# Mutating an antibody Fv against a KEOPS complex subunit

Our target was a KEOPS complex subunit from a Thermoprotei archaeon.

Target sequence: MEISLTIRVDAASTLVAKALSEALEPDNVQLPERVQLAVRVRGEILEISLRSSDIGSLLNTMNDILSCLQPALKLSLKHS

Starting Fv, numbered sequentially along each chain: VH: EVQLVESGGGLIQPGGSLRLSCVVSGFTISSYGMSWIRQAPGKGLEWVSVIRKKGEILYADSVKGRFTISRDSSQNTLYLQMNSLRAEDTAVYYCARQGRYVDAWGQGTLVTVSS VL: DIQMTQSPSPLSASVGDRVTITCQASQDFIGYLNWYQQKPGKAPKLLIHDEDILHAGVPSRFSGSGSGTDFTFTISSLQPEDIATYYCQQINYRGSTFGGGTKVEIK

Every structure and outcome here came from prediction, so take them as plausible estimates rather than measurements.

## 1. Heavy-chain K54R

We begin in CDR-H2, where K54R replaced a heavy-chain lysine that rested on target Asn28 and hydrogen-bonded to its backbone. With this mutation, the complex was predicted to be about as stable as before.

The arginine lay against target Asp27 instead, while heavy-chain Arg52 lost its salt bridge to that residue. Perhaps the contacts were simply traded. The starting design remained the parent.

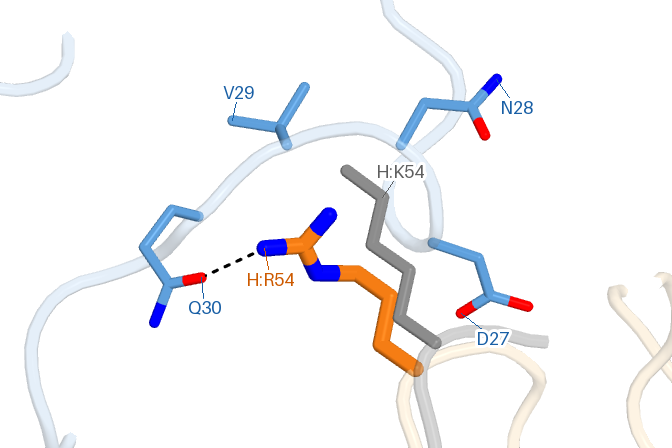
Heavy-chain K54R, with the old side chain in gray, the new one in orange, and target residues including Asp27 and Asn28 in blue. The close-ups each come from a single predicted structure, whose polar contacts are dashed; the description keeps to bonds found in a majority of the models.

## 2. Heavy-chain R52L + light-chain D28E

Both original residues formed salt bridges, heavy-chain Arg52 with target Asp27 and light-chain Asp28, in CDR-L1, with target Arg51. Given these mutations, predicted binding dropped.

Leu52 only grazed target Asp27, and Glu28 made a backbone hydrogen bond to target Arg51 in place of the bridge. Lost charge pairing may have outweighed new contacts from CDR-L3, although we cannot divide the cost between the mutations. Neither was kept.

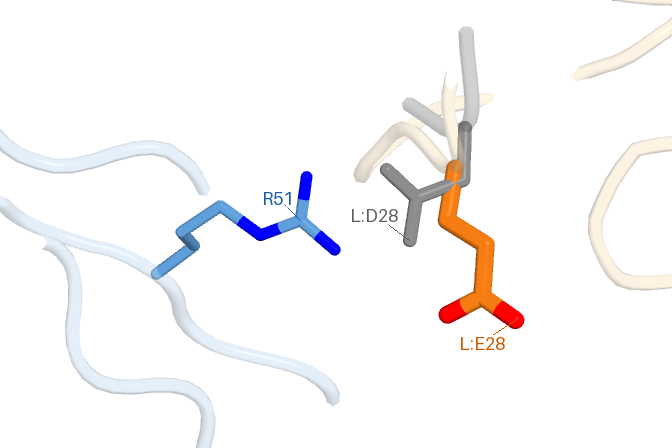
Light-chain D28E beside target Arg51.

## 3. Heavy-chain R52K + light-chain Y93R

Here heavy-chain Arg52, the partner of target Asp27, changed together with light-chain Tyr93, which leaned on target Gln36 from CDR-L3. Introduced into the parent, the pair was a predicted improvement for binding.

Lys52 hardly reached target Asp27, but Arg93 kept the contact with target Gln36 and added a hydrogen bond to the backbone of target Leu31. Arginine's long, hydrogen-donating side chain plausibly suited this target loop, though neither mutation was tried alone. This variant became the parent.

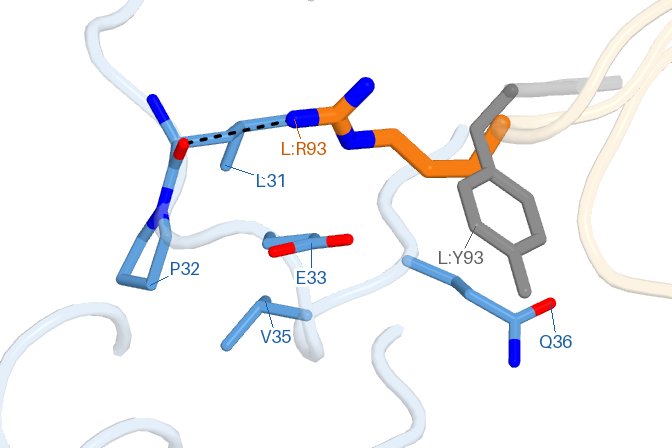
Light-chain Y93R among target Leu31, Pro32, Glu33, Val35 and Gln36.

## 4. Light-chain R93G

Next, glycine replaced the light-chain arginine that contacted target Leu31 and Gln36. Against the parent, the R93G variant lost on predicted affinity.

Gly93 had no lasting contact with the target. Elsewhere, heavy-chain Arg100 lost its hydrogen bond to the backbone of target Val39, and light-chain Tyr32 came away from target Arg40. The arginine's reach apparently mattered, and Arg93 stayed.

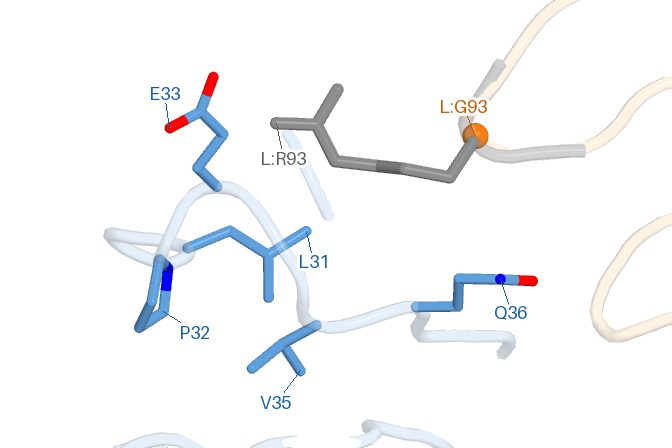
Light-chain R93G with target Leu31, Pro32 and Gln36.

## 5. Heavy-chain R100F

Now to CDR-H3, where heavy-chain Arg100 formed a salt bridge with target Glu25 and a hydrogen bond to the backbone of target Val39. In modelled binding, the R100F variant was severely impaired.

It could not be placed reliably on the target, so we have no new contacts to read. A rigid, nonpolar ring may have been a poor neighbor for these polar groups. The mutation was dropped.

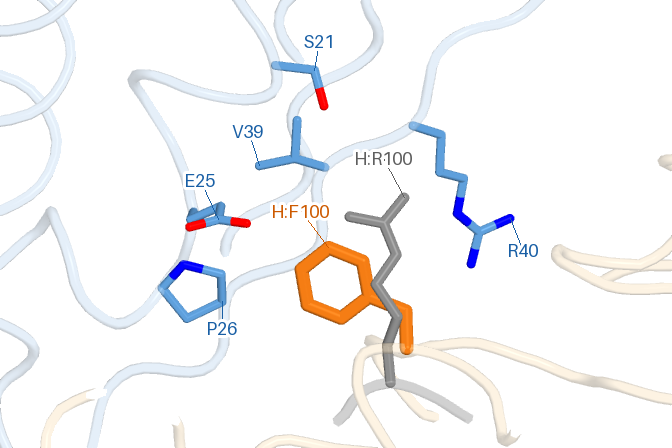
Heavy-chain R100F with target Ser21, Glu25 and Val39.

## 6. Light-chain G31P

In CDR-L1, light-chain Gly31 used its backbone to hydrogen-bond with target Arg40. The G31P variant was expected to bind far less tightly than the parent.

Proline preserved that bond and touched target Ala38, but light-chain Ile30 gave up target Gln36 and Leu37, which light-chain Phe29 contacted instead. Proline's constrained backbone probably reshaped a loop that fitted better with glycine. Gly31 was retained.

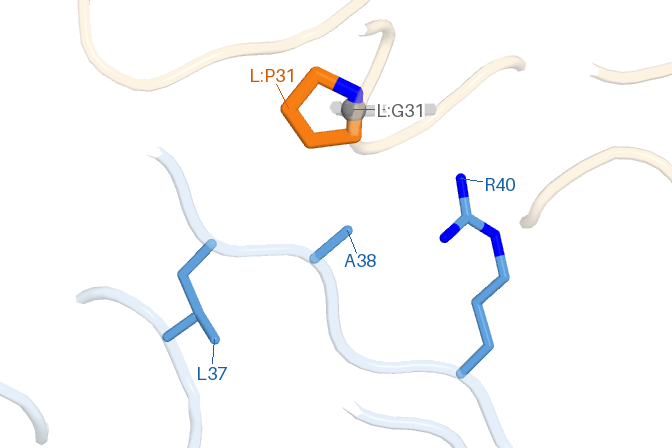
Light-chain G31P near target Leu37, Ala38 and Arg40.

## 7. Light-chain Y32H

One position along, light-chain Tyr32 lay against target Ala38 and Arg40 and hydrogen-bonded to the backbone of target Val39. Once the binder acquired Y32H, the computed complex was less stable.

Histidine kept only the contact with target Ala38, while heavy-chain Lys53 and Lys54 shifted from target Asn28 to Asp27. The shorter side chain presumably could not reach the backbone as tyrosine's hydroxyl had. The parent stood.

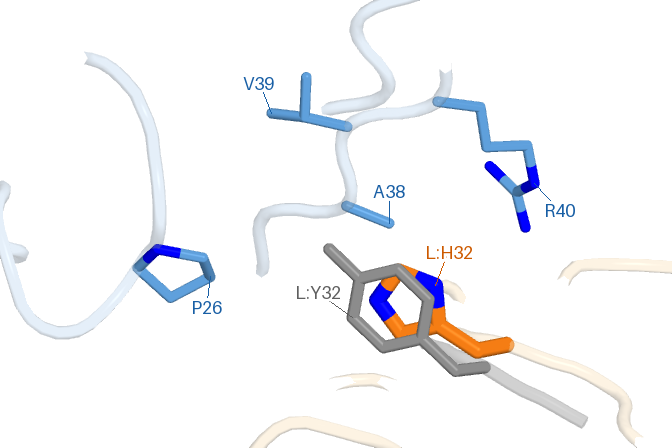
Light-chain Y32H with target Pro26, Ala38, Val39 and Arg40.

## 8. Light-chain D28H + G31K

This variant altered light-chain Asp28, the salt-bridge partner of target Arg51, and light-chain Gly31, whose backbone bonded to target Arg40. With both mutations, predicted binding fell sharply.

No dependable bound arrangement emerged. Removing an acid and adding a lysine near the target's arginines may have been electrostatically unfavorable, and the lysine may also have crowded the loop. Their effects could not be separated, and both were discarded.

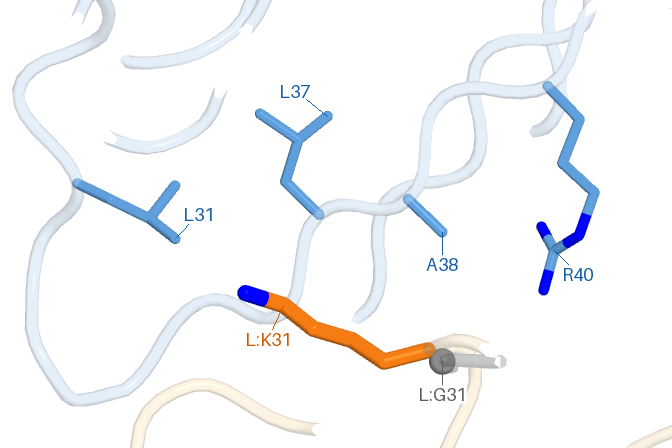
Light-chain G31K with target Leu31, Leu37, Ala38 and Arg40.

## 9. Light-chain R94Y

Back in CDR-L3, light-chain Arg94 only brushed target Glu33. Introduced on its own, R94Y was an improvement for predicted binding.

Tyrosine hydrogen-bonded to the backbone of target Glu33 and settled against target Gln36. Its combination of a broad ring and a polar hydroxyl likely made better use of a position that had contributed little. This variant became the parent.

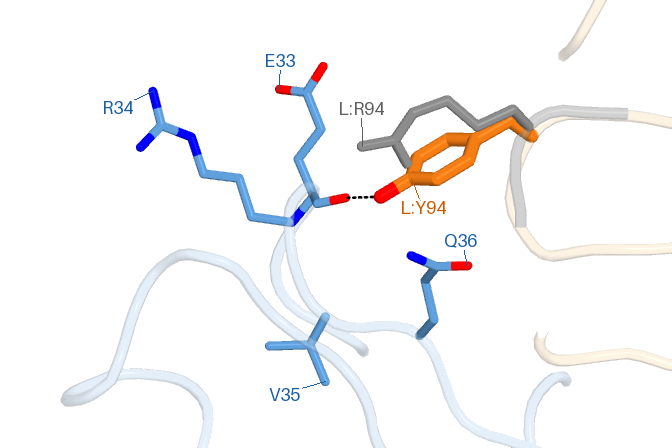
Light-chain R94Y alongside target Glu33, Arg34, Val35 and Gln36.

## 10. Light-chain E51Y + Y94R

In CDR-L2, light-chain Glu51 formed salt bridges with target Arg40 and Arg42. It became tyrosine, while light-chain Tyr94, in contact with target Glu33 and Gln36, returned to arginine. Compared with the parent, this variant lost on computed affinity.

Tyr51 still touched target Arg40 but could not pair charges, and Arg94 found no stable partner. Undoing R94Y might alone explain the decline, so we learn little about E51Y itself. Neither mutation went forward.

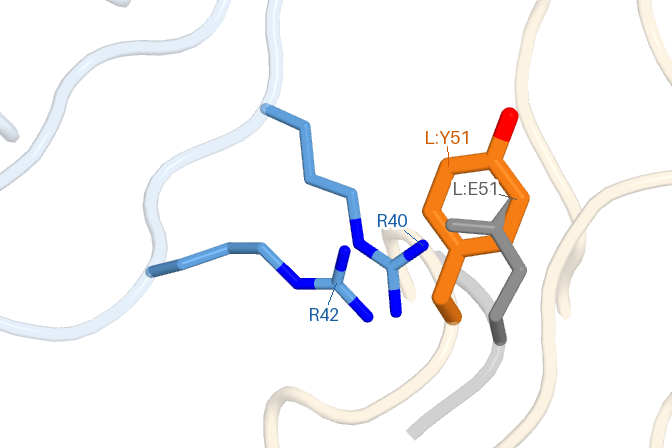
Light-chain E51Y beside target Arg40 and Arg42.

## 11. Heavy-chain R100S + light-chain E51N

Here small, neutral residues replaced heavy-chain Arg100, which engaged target Glu25 and Val39, and light-chain Glu51, which engaged target Arg40 and Arg42. As for predicted binding, the variant was essentially unchanged.

Both new residues made only glancing contact, but light-chain Asp50 now formed salt bridges with those same target arginines, possibly compensating. Arg100 was dispensable in this setting, which suggests that phenylalanine's earlier cost involved its bulk or nonpolar character more than the missing charge. The parent was kept.

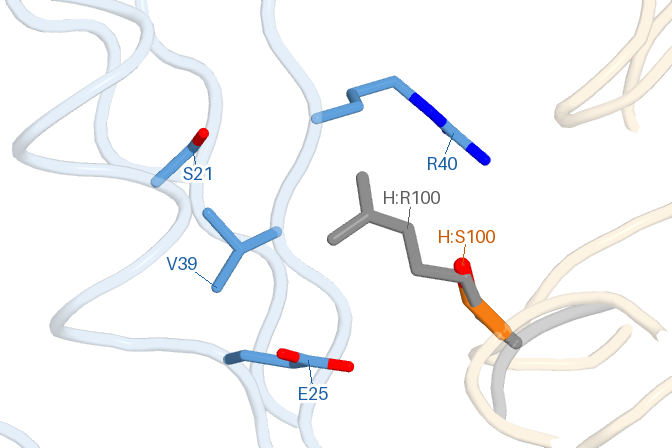
Heavy-chain R100S with target Ser21, Glu25, Val39 and Arg40.

## 12. Light-chain I30Y

Light-chain Ile30 nestled against the target's strands, touching Gln36, Leu37, Ala38, Ser49 and Arg51. The I30Y variant was expected to bind much less tightly than the parent.

Its position on the target was too uncertain to interpret. One reasonable guess is that a patch suited to a compact, branched side chain could not accommodate a long aromatic one. Ile30 remained.

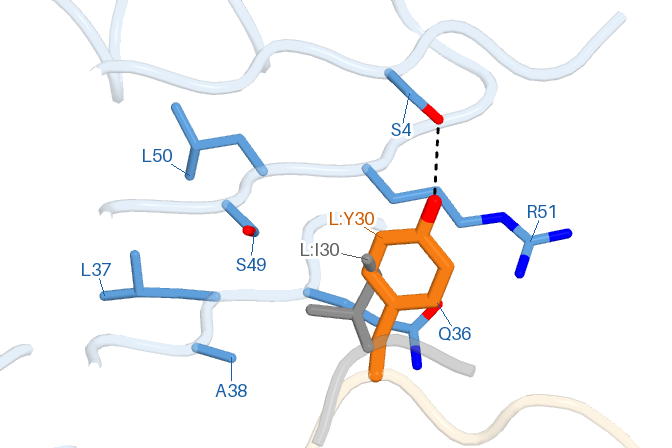
Light-chain I30Y among target Gln36, Leu37, Ala38, Ser49 and Arg51.

## 13. Light-chain G31N

We return to light-chain Gly31 and its backbone hydrogen bond with target Arg40. With G31N in the binder, the complex was predicted to be far less stable.

The bond survived, and light-chain Ile30 even gained a contact with target Leu50, so the contacts do not explain the result. Taken with the proline and lysine variants, it suggests that the loop needed glycine's small size or unusual backbone freedom. The mutation was left behind.

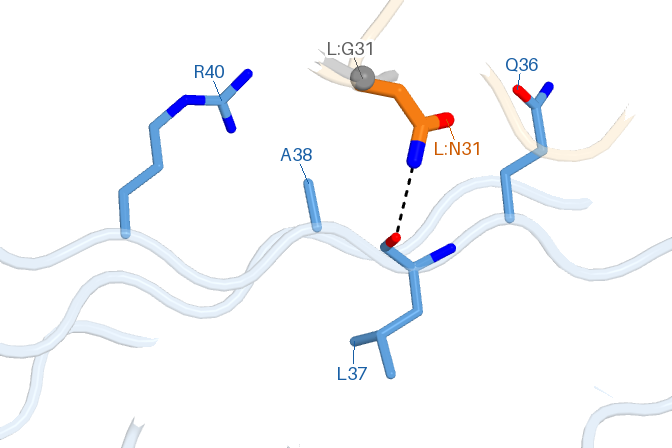
Light-chain G31N near target Gln36, Leu37, Ala38 and Arg40.

## 14. Light-chain D52H

Light-chain Asp52, in CDR-L2, formed a salt bridge with target Arg42. Given D52H, modelled binding stayed roughly level.

Histidine rested against that arginine without the bridge. Light-chain Glu51 still paired with target Arg42, which may have made the neighboring acid expendable. The parent did not change.

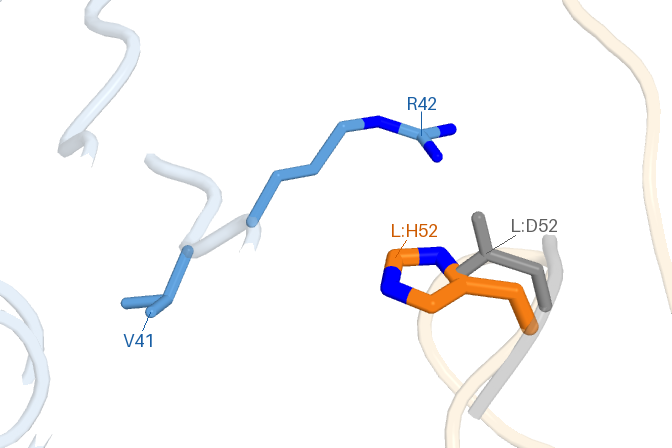
Light-chain D52H beside target Val41 and Arg42.

## 15. Light-chain Y32F + E51L

Light-chain Tyr32 touched target Ala38 and bonded to the backbone of target Val39, while light-chain Glu51 bridged to target Arg40 and Arg42. Introduced together, Y32F + E51L were a large setback for predicted binding.

Phe32 touched target Pro26 and Ala38, and Leu51 touched target Arg40, but the polar links at both positions were gone. Light-chain Gly31 also lost its bond to target Arg40, although light-chain Asp52 gained a salt bridge there. Nonpolar contact apparently could not replace what was lost, though neither mutation can be blamed alone. Both were set aside.

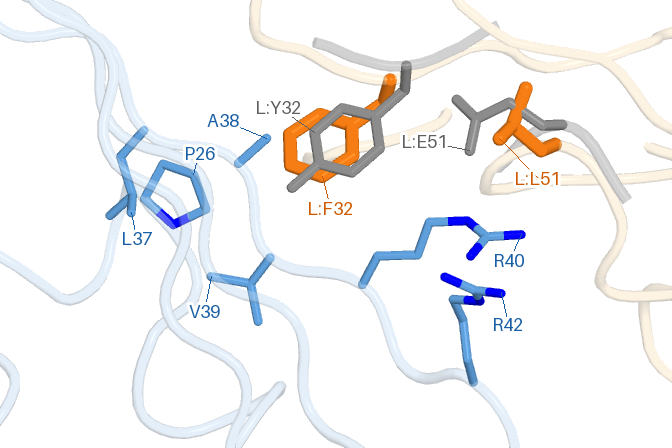
Light-chain Y32F + E51L with target Pro26, Ala38, Val39, Arg40 and Arg42.

## What this target wants from a binder

The best design was variant 9, carrying heavy-chain R52K and light-chain Y93R + R94Y. It was predicted to bind far better than the starting Fv, with moderate confidence in its interface.

Final sequence: VH: EVQLVESGGGLIQPGGSLRLSCVVSGFTISSYGMSWIRQAPGKGLEWVSVIKKKGEILYADSVKGRFTISRDSSQNTLYLQMNSLRAEDTAVYYCARQGRYVDAWGQGTLVTVSS VL: DIQMTQSPSPLSASVGDRVTITCQASQDFIGYLNWYQQKPGKAPKLLIHDEDILHAGVPSRFSGSGSGTDFTFTISSLQPEDIATYYCQQINRYGSTFGGGTKVEIK

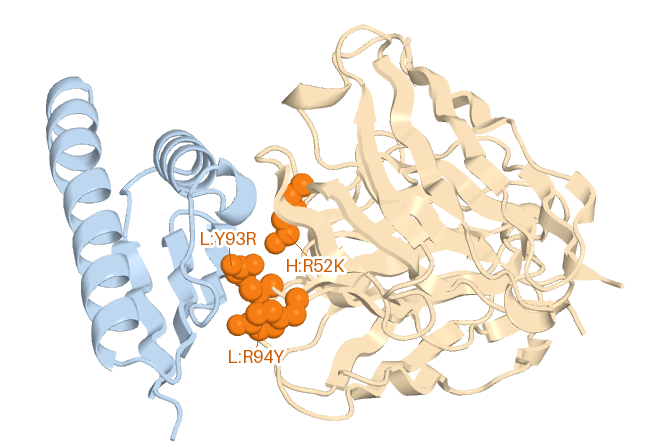
The whole final complex, with the target in pale blue, the binder in pale orange, and side chains that differ from the start as orange spheres.

So what did the predictions favor? Mostly, a light chain fitted to the target's strands and adjoining loop. In CDR-L1 that meant compact, hydrophobic Ile30, flexible Gly31, and Tyr32 reaching the backbone of target Val39. In CDR-L3 it meant Arg93 and Tyr94, long side chains that could hydrogen-bond to the target's loop backbone while resting on its Gln36.

The favored design also set light-chain acids opposite target arginines: Asp28 facing Arg51, and Glu51 and Asp52 near Arg40 and Arg42, where neighboring acids seemed able to cover for one another. Heavy-chain Lys53 and Lys54 met target Asn28, and heavy-chain Arg100 met target Glu25, though serine was tolerated in its place alongside light-chain E51N.

The predictions argued against replacing light-chain Gly31, putting tyrosine at light-chain 30 or phenylalanine at heavy-chain 100, shortening light-chain Tyr32 or Arg93, and making light-chain positions 32 and 51 nonpolar together.